# Minibinder variants against a VRR-NUC domain-containing protein

The target is a VRR-NUC domain-containing protein, and the sequence used here may be a single domain of it. Its binding site spans strand residues, including Tyr21, Leu23, Leu39, Cys41 and Phe46. Around them lie the Tyr29–Phe30 stretch, the Asn43–Gly44 loop and a helix bearing Ile69.

Target sequence: MMSEKAFENKIKKFLKEKGCYFLKYNPEYFGIKGTPDLLICCNGYFLGIEVKRETGKPSKLQLKKIEEIKNAGGIAMVLYPSGFEKFKKLIEELWNE

The starting design is an 83-residue minibinder that meets this site with helices 1 and 2.

Starting sequence: NDLIKFLRGAREALRRLLRKAEPRAERRVNLMAKFARMLVAAAQRLFREAGAEEELREVDRLARELARLAREALRRIRRRARQ

Backbone model:
């Protein structure tokens, strides 16, 4: 079973290869709790991704922040290793728009 | 450094949105501007507390540029949406 850190590194590698800008969110420096782990800027789109190992559970605050981003017109999700292929396809589609 | 890199990416994203000026892009411009302002505020606090004056000047410059790009993109998108 892939660890959360190993999966995060796999996501970061993919984003670097695609040329997306991303930032690992640190609540101690930014002061906003529940914000997704990775903030991504890709071809004019903003994404917030909460990275979890396959058995991980997002907190209620994390789910609330995900909905807030989506309601504002952004893209946000909890991302598990099982969803990585769909995530890669999404990023590729955003580049083509 | 990572904050500045991300803000430069946001700048490029807003430049692209301005060039395309798609009528349906208003929400994306607003979202990008909102999070850019949030990250600018956080970066300003961080660099000011650390005495990182060069980084603070760069963030201030990026903040003005991001605000200008967002306003210009919204104006153009709204104009085209009315046609």
């Amino acid at each position: 079973m892939m660890s959360e850190k190993a999966f995060e590194n796999k996501i970061k590698k993919f984003l670097k290869e695609k040329g997306c800008y991303f930032l690992k969110y640190n609540p101690e420096y930014f002061g906003i709790k529940g914000t997704p782990d990775l903030l991504i800027c890709c071809n004019g789109y903003f994404l917030g991704i909460e990275v979890k190992r396959e058995t991980g559970k997002p907190s209620k605050l994390q789910l609330k922040k995900i909905e807030e981003i989506k309601n504002a017109g952004g893209i946000a999700m909890v991302l598990y290793p099982s969803g990585f292929e769909k995530f890669k396809k999404l990023i590729e589609e955003l580049w083509n728009e | 450094n990572d904050l500045i890199k991300f803000l430069r990416g946001a700048r490029e994203a807003l430049r692209r949105l301005l060039r395309k000026a798609e009528p349906r892009a208003e929400r994306r411009v607003n979202l990008m501007a909102k999070f850019a302002r949030m990250l600018v505020a956080a970066a300003q606090r961080l660099f000011r507390e650390a005495g990182a004056e060069e980084e603070l000047r760069e963030v201030d410059r990026l903040a003005r540029e991001l605000a200008r790009l967002a306003r210009e993109a919204l104006r153009r998108i709204r104009r085209r949406a009315r046609q």

All structures and effects on binding are computed from a model's assessment of the interface, not measured. Each round is compared with the parent, the best design so far.

## Helix 2 along the strands and Phe30

Round 1 tests p.Phe35Trp, which is predicted to be highly beneficial. On helix 2, binder Phe35 rests against target Phe46 and Ile69. Tryptophan keeps both and also reaches target Thr35 and Leu39, so its larger ring probably fills this mostly nonpolar patch better. Although binder Arg28 loses its hydrogen bond to target Tyr45, the variant becomes the parent.

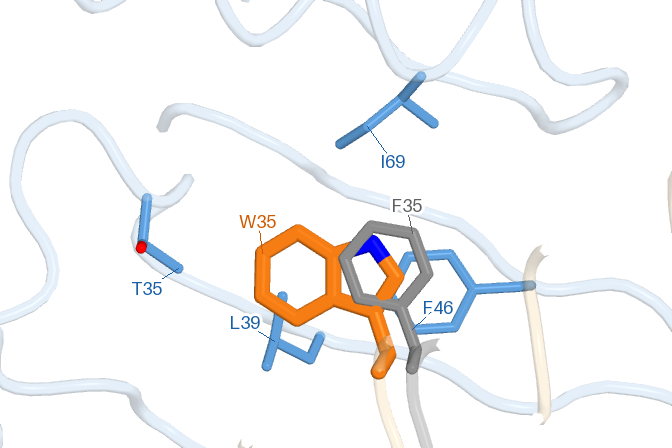
The p.Phe35Trp swap, with the old side chain gray, the new one orange, and target Thr35, Leu39, Phe46 and Ile69 blue. Only one of the repeated predictions is pictured each time, with dashes for its possible hydrogen bonds; only those that persist from model to model count as bonds in the text.

In round 2, p.Trp35Gln gives what is expected to be a much weaker binder. The variant cannot be placed reliably, so its contacts are unknown. A smaller, polar amide is presumably a poor substitute for an aromatic ring against target Leu39, Phe46 and Ile69. Trp35 stays.

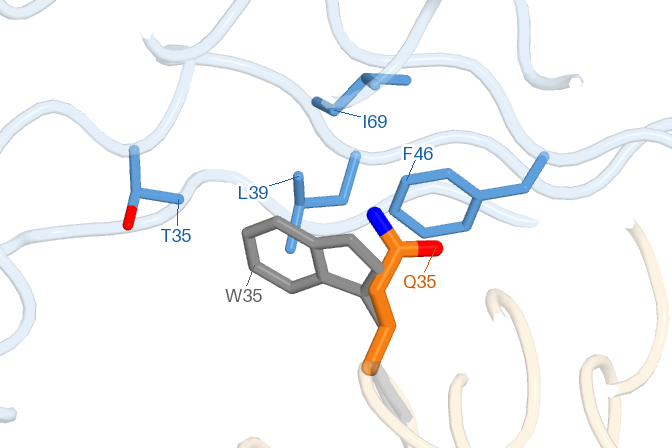
The p.Trp35Gln variant laid onto the parent's pose, with target Thr35, Leu39, Phe46 and Ile69.

Round 3, p.Ala42Leu + p.Leu46Lys, is far inferior by the score. Binder Ala42 only grazes target Phe30, whereas leucine lies against both Phe30 and Tyr25. Binder position 46 has no lasting contact before or after. Elsewhere, binder Met32 leaves target Cys41, and binder Arg45 loses its hydrogen bond to the target Tyr29 backbone. Neither swap can be blamed individually, and neither is kept.

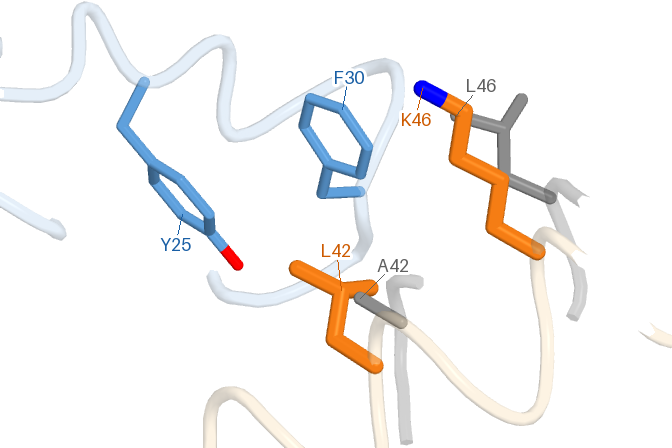
The p.Ala42Leu + p.Leu46Lys swaps, with target Tyr25 and Phe30.

## The strand surface and the Gly44 loop

Round 4 introduces p.Phe6Met + p.Arg28Phe, a pair predicted to be strongly deleterious. In the parent, Phe6 of helix 1 nestles among target Tyr21, Phe22, Leu23, Leu39, Ile40 and Cys41. Arg28 of helix 2 hydrogen-bonds to the target Gly44 backbone and leans on Tyr45. No dependable complex emerges, and either the lost ring or the lost polar group could be responsible. The parent stands.

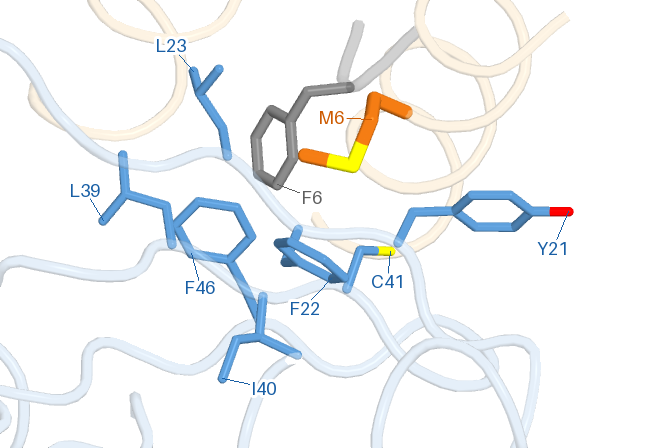
The p.Phe6Met swap among target Tyr21, Phe22, Leu23, Leu39, Ile40, Cys41 and Phe46.

With p.Ala13His, round 5 is expected to yield a much weaker binder. Ala13 on helix 1 just brushes target Gly44. Histidine hydrogen-bonds to that residue's backbone and presses on target Gly44 and Phe46, but binder Arg27 loses its bond to the target Asn71 backbone. Bulk this close to the loop may shift how the binder sits, and alanine is retained.

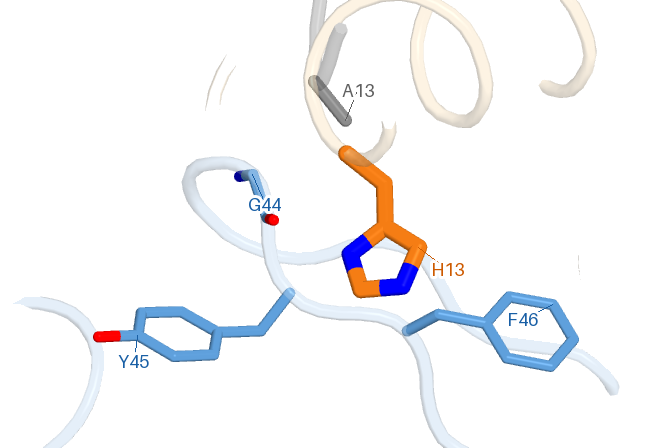
The p.Ala13His swap beside target Gly44, Tyr45 and Phe46.

Round 6 tries p.Arg28Trp, which scores far below the parent. The side chain trades target Gly44 and Tyr45 for Phe46, Ile69, Ala72, Gly73 and Gly74. Meanwhile, hydrogen bonds from binder Arg16 to target Asn43 and from binder Arg27 to target Asn71 disappear. The ring seems to gain its packing at the expense of nearby polar contacts, and the swap is dropped.

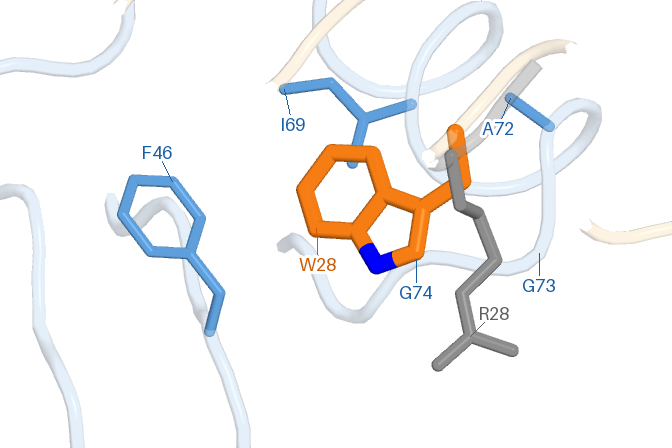
The p.Arg28Trp swap, with the old binder laid onto the new pose near target Phe46, Ile69, Ala72, Gly73 and Gly74.

For round 7, p.Gly9Ile + p.Ala13His is predicted to be severely deleterious. These small helix 1 residues skim the target, Gly9 at Tyr21 and Cys41, and Ala13 at Gly44. The variant has no trustworthy placement and is set aside. Crowding is plausible, but histidine already fares badly alone, so the isoleucine's share is unknown.

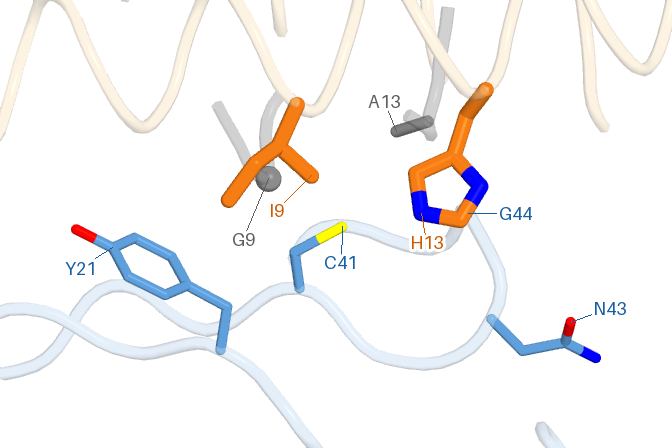
The p.Gly9Ile + p.Ala13His swaps, with target Tyr21, Cys41, Asn43 and Gly44.

Round 8 makes p.Phe6Asp, and much weaker binding is expected. The model settles on no convincing arrangement. Aspartate would put a short, charged group where the ring covers target Leu23, Leu39 and their neighbours, probably sacrificing packing while making a charge shed its water. The binder keeps Phe6.

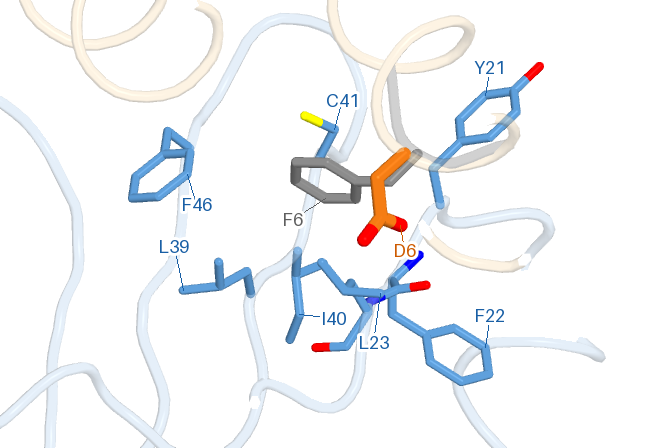
The p.Phe6Asp variant laid onto the parent's pose, with target residues including Tyr21, Leu23, Leu39 and Cys41.

In round 9, p.Arg28Asn is greatly inferior by the score. Asparagine hydrogen-bonds to the target backbone at Gly44 and Phe46 but lacks arginine's packing against Tyr45. Binder Met32 also separates from target Cys41 and Phe46, and binder Arg27 loses its bond to target Asn71. The shorter side chain may make its bonds only by disturbing its neighbours. Arg28 remains.

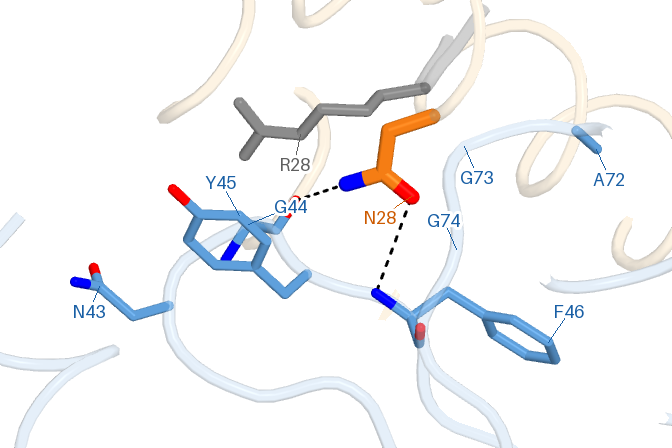
The p.Arg28Asn swap, with target Asn43 through Phe46 and Ala72 through Gly74.

Round 10 combines p.Arg28Gln + p.Met32Leu and is predicted to be very deleterious. Position 28 moves from target Gly44 and Tyr45 to Gly73, with a hydrogen bond between its backbone and that of target Ala72. Leucine keeps methionine's contact with target Phe46 but misses Cys41, and binder Arg16 slides from target Asn43 to Gly44 and Tyr45. The swaps' effects cannot be separated, and both are discarded.

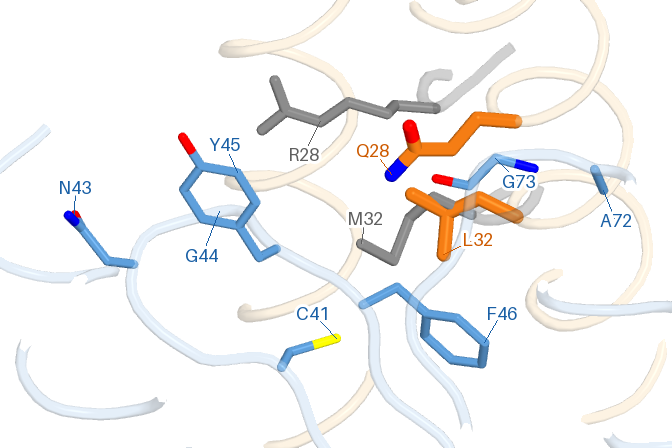
The p.Arg28Gln + p.Met32Leu swaps, with target residues including Cys41, Tyr45, Phe46, Ala72 and Gly73.

## Helix 1 and its neighbours

Round 11, p.Asp2Glu + p.Lys5Ala, is expected to give a stronger binder. Binder Asp2 hardly reaches target Leu23, while the longer glutamate lies against Leu23 and Tyr29 and hydrogen-bonds to the latter. Position 5 only grazes target Tyr21 in either form, and binder Leu17 gains contact with target Gly44. The extra reach may help, though neither swap is tested alone. Both pass into the new parent.

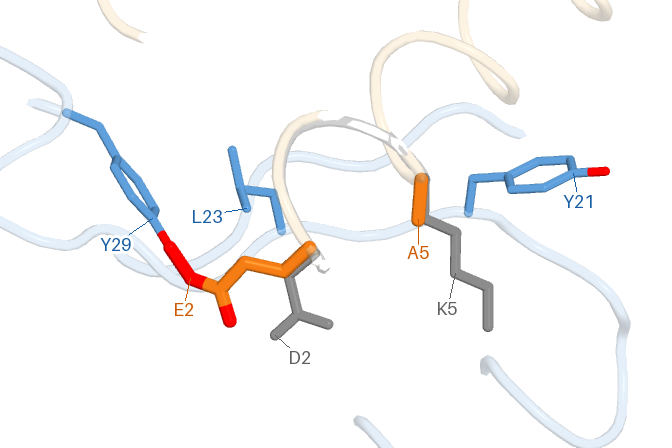
The p.Asp2Glu + p.Lys5Ala swaps, with target Tyr21, Leu23 and Tyr29.

The round 12 pair, p.Ala13Glu + p.Arg28Lys, is inferior by the score. Unlike alanine, glutamate contacts target Tyr21, Cys41 and Asn43 and bonds to the backbone of Asn43 and Gly44. Lysine preserves the packing against target Tyr45 and adds a hydrogen bond to it, while binder Leu3 loses target Leu23. These mostly added contacts do not readily explain the decline. The parent is unchanged.

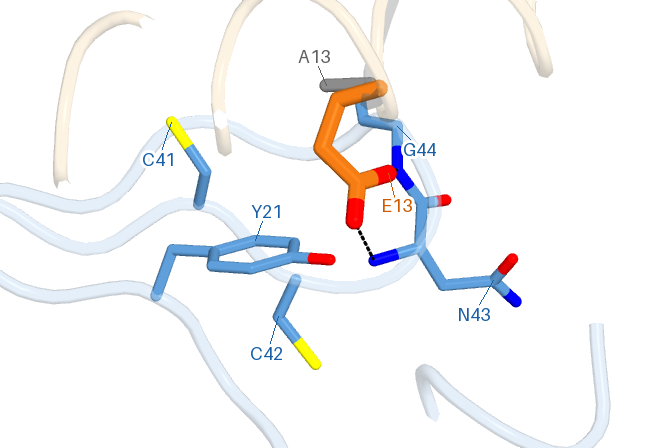
The p.Ala13Glu swap near target Tyr21, Cys41, Cys42, Asn43 and Gly44.

Round 13 tests p.Ala13Gly, and a large benefit is predicted. Like alanine, glycine scarcely meets target Gly44. Elsewhere, binder Met32 gains target Gly44 and binder Leu39 gains target Tyr29, although binder Glu2 stops packing against that tyrosine. Glycine usually costs helix stability, but removing the methyl may allow closer seating, consistent with the poorer histidine and glutamate variants. Gly13 is carried forward.

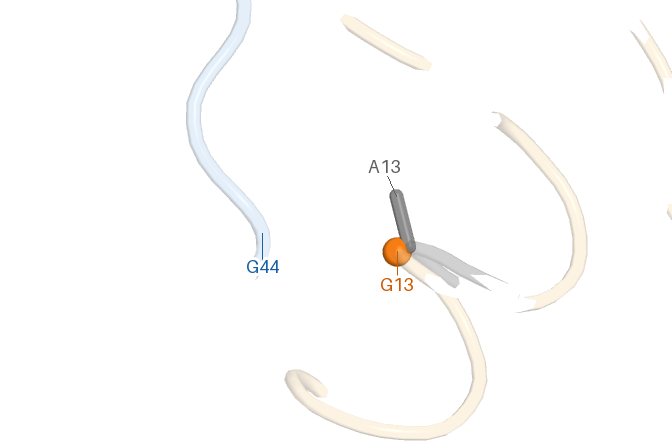
The p.Ala13Gly swap beside target Gly44.

## The edges of the site

In round 14, p.Arg45Glu is expected to weaken binding greatly. Arg45 on helix 2 hydrogen-bonds to the backbone of target Glu28 and Tyr29. Glutamate finds no stable partner, probably because it cannot donate hydrogen bonds to backbone carbonyls. Binder Glu2 and Leu39 also lose their links to target Tyr29, and the swap is rejected.

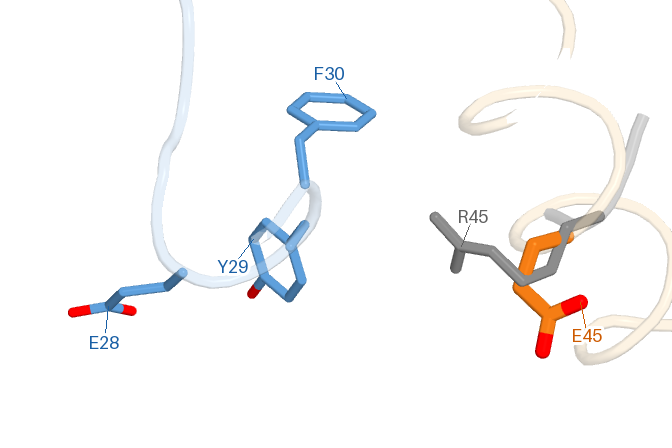
The p.Arg45Glu swap, with target Glu28, Tyr29 and Phe30.

Round 15 applies p.Lys20Asn + p.Arg27Ile and is far inferior by the score. Lys20 on helix 1 bonds to the target Glu97 backbone, whereas asparagine makes no persistent contact. Arg27 on helix 2 bonds to the target Asn71 backbone and rests on Ala72 and Gly73, of which isoleucine keeps only Gly73. Long donors seem useful here, though their individual contributions are unresolved. Neither swap is adopted.

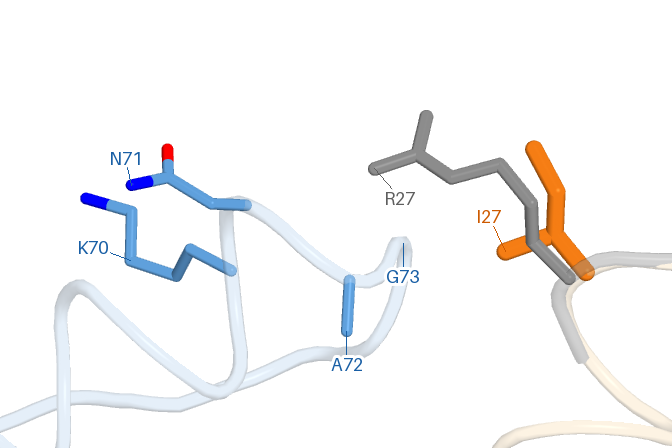
The p.Arg27Ile swap near target Lys70, Asn71, Ala72 and Gly73.

Round 16 brings p.Leu3Arg, predicted to be strongly deleterious. Leu3 on helix 1 sits against target Leu23 and Tyr29, but arginine turns to Phe30. Binder Trp35 and Met38 lose that ring, and binder Glu2 loses its bond to target Tyr29. The long, charged side chain may rearrange this hydrophobic cluster. Leu3 is retained.

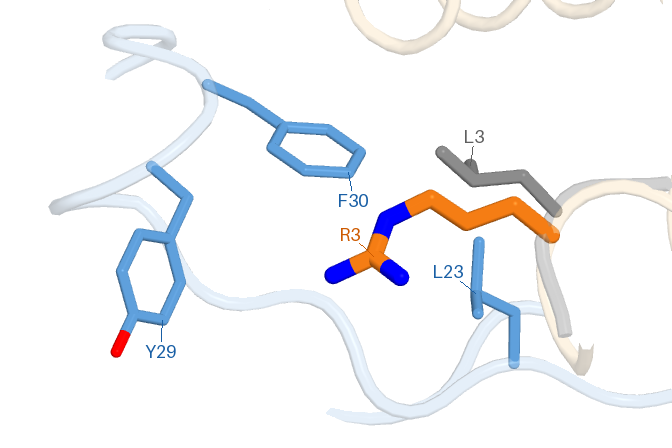
The p.Leu3Arg swap, with target Leu23, Tyr29 and Phe30.

In round 17, p.Leu17Phe + p.Arg28Val is expected to produce a far weaker binder. In the parent, Leu17 of helix 1 touches target Gly44, and Arg28 lies along target Tyr45. The variant's placement is too uncertain to read contacts from. Either added bulk at the loop or valine's short reach could matter, and the parent is kept.

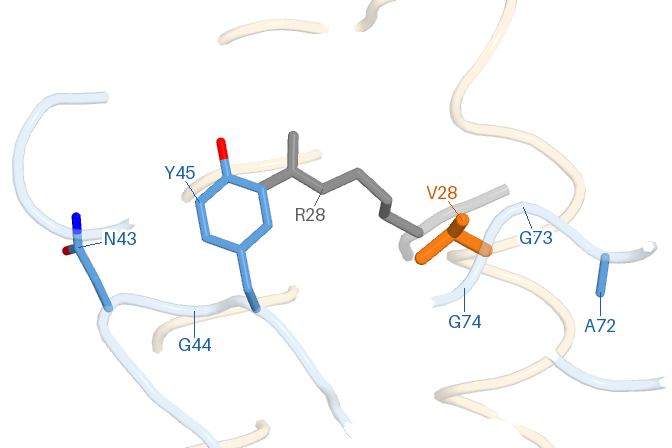
The p.Arg28Val swap, with target Asn43 through Tyr45 and Ala72 through Gly74.

## The interface as a whole

The best design comes from round 13 and carries p.Asp2Glu + p.Lys5Ala + p.Ala13Gly + p.Phe35Trp. By the score, it is far superior to the start, and its interface is predicted with confidence.

Final sequence: NELIAFLRGAREGLRRLLRKAEPRAERRVNLMAKWARMLVAAAQRLFREAGAEEELREVDRLARELARLAREALRRIRRRARQ

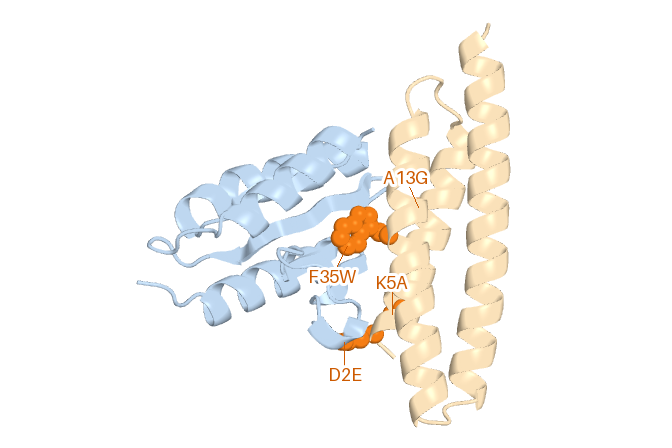
The final complex, with the target pale blue, the binder pale orange, and side chains that differ from the start as orange spheres.

The predictions favor aromatic anchors on the target's strands: phenylalanine at binder position 6 and tryptophan at 35. Nonpolar binder residues Leu3, Met32 and Leu39 surround them. Position 13, facing target Gly44, does best as glycine, and Glu2 with Ala5 is favored as a pair.

At the edges, the predictions prefer long hydrogen-bond donors, most clearly binder Arg28 and Arg45, and jointly Lys20 and Arg27. They argue against polar or charged replacements at positions 3, 6 and 35, bulk at 13, and charge reversal at 45. Extra local contacts are not favored in themselves, particularly when they displace contacts elsewhere in the interface.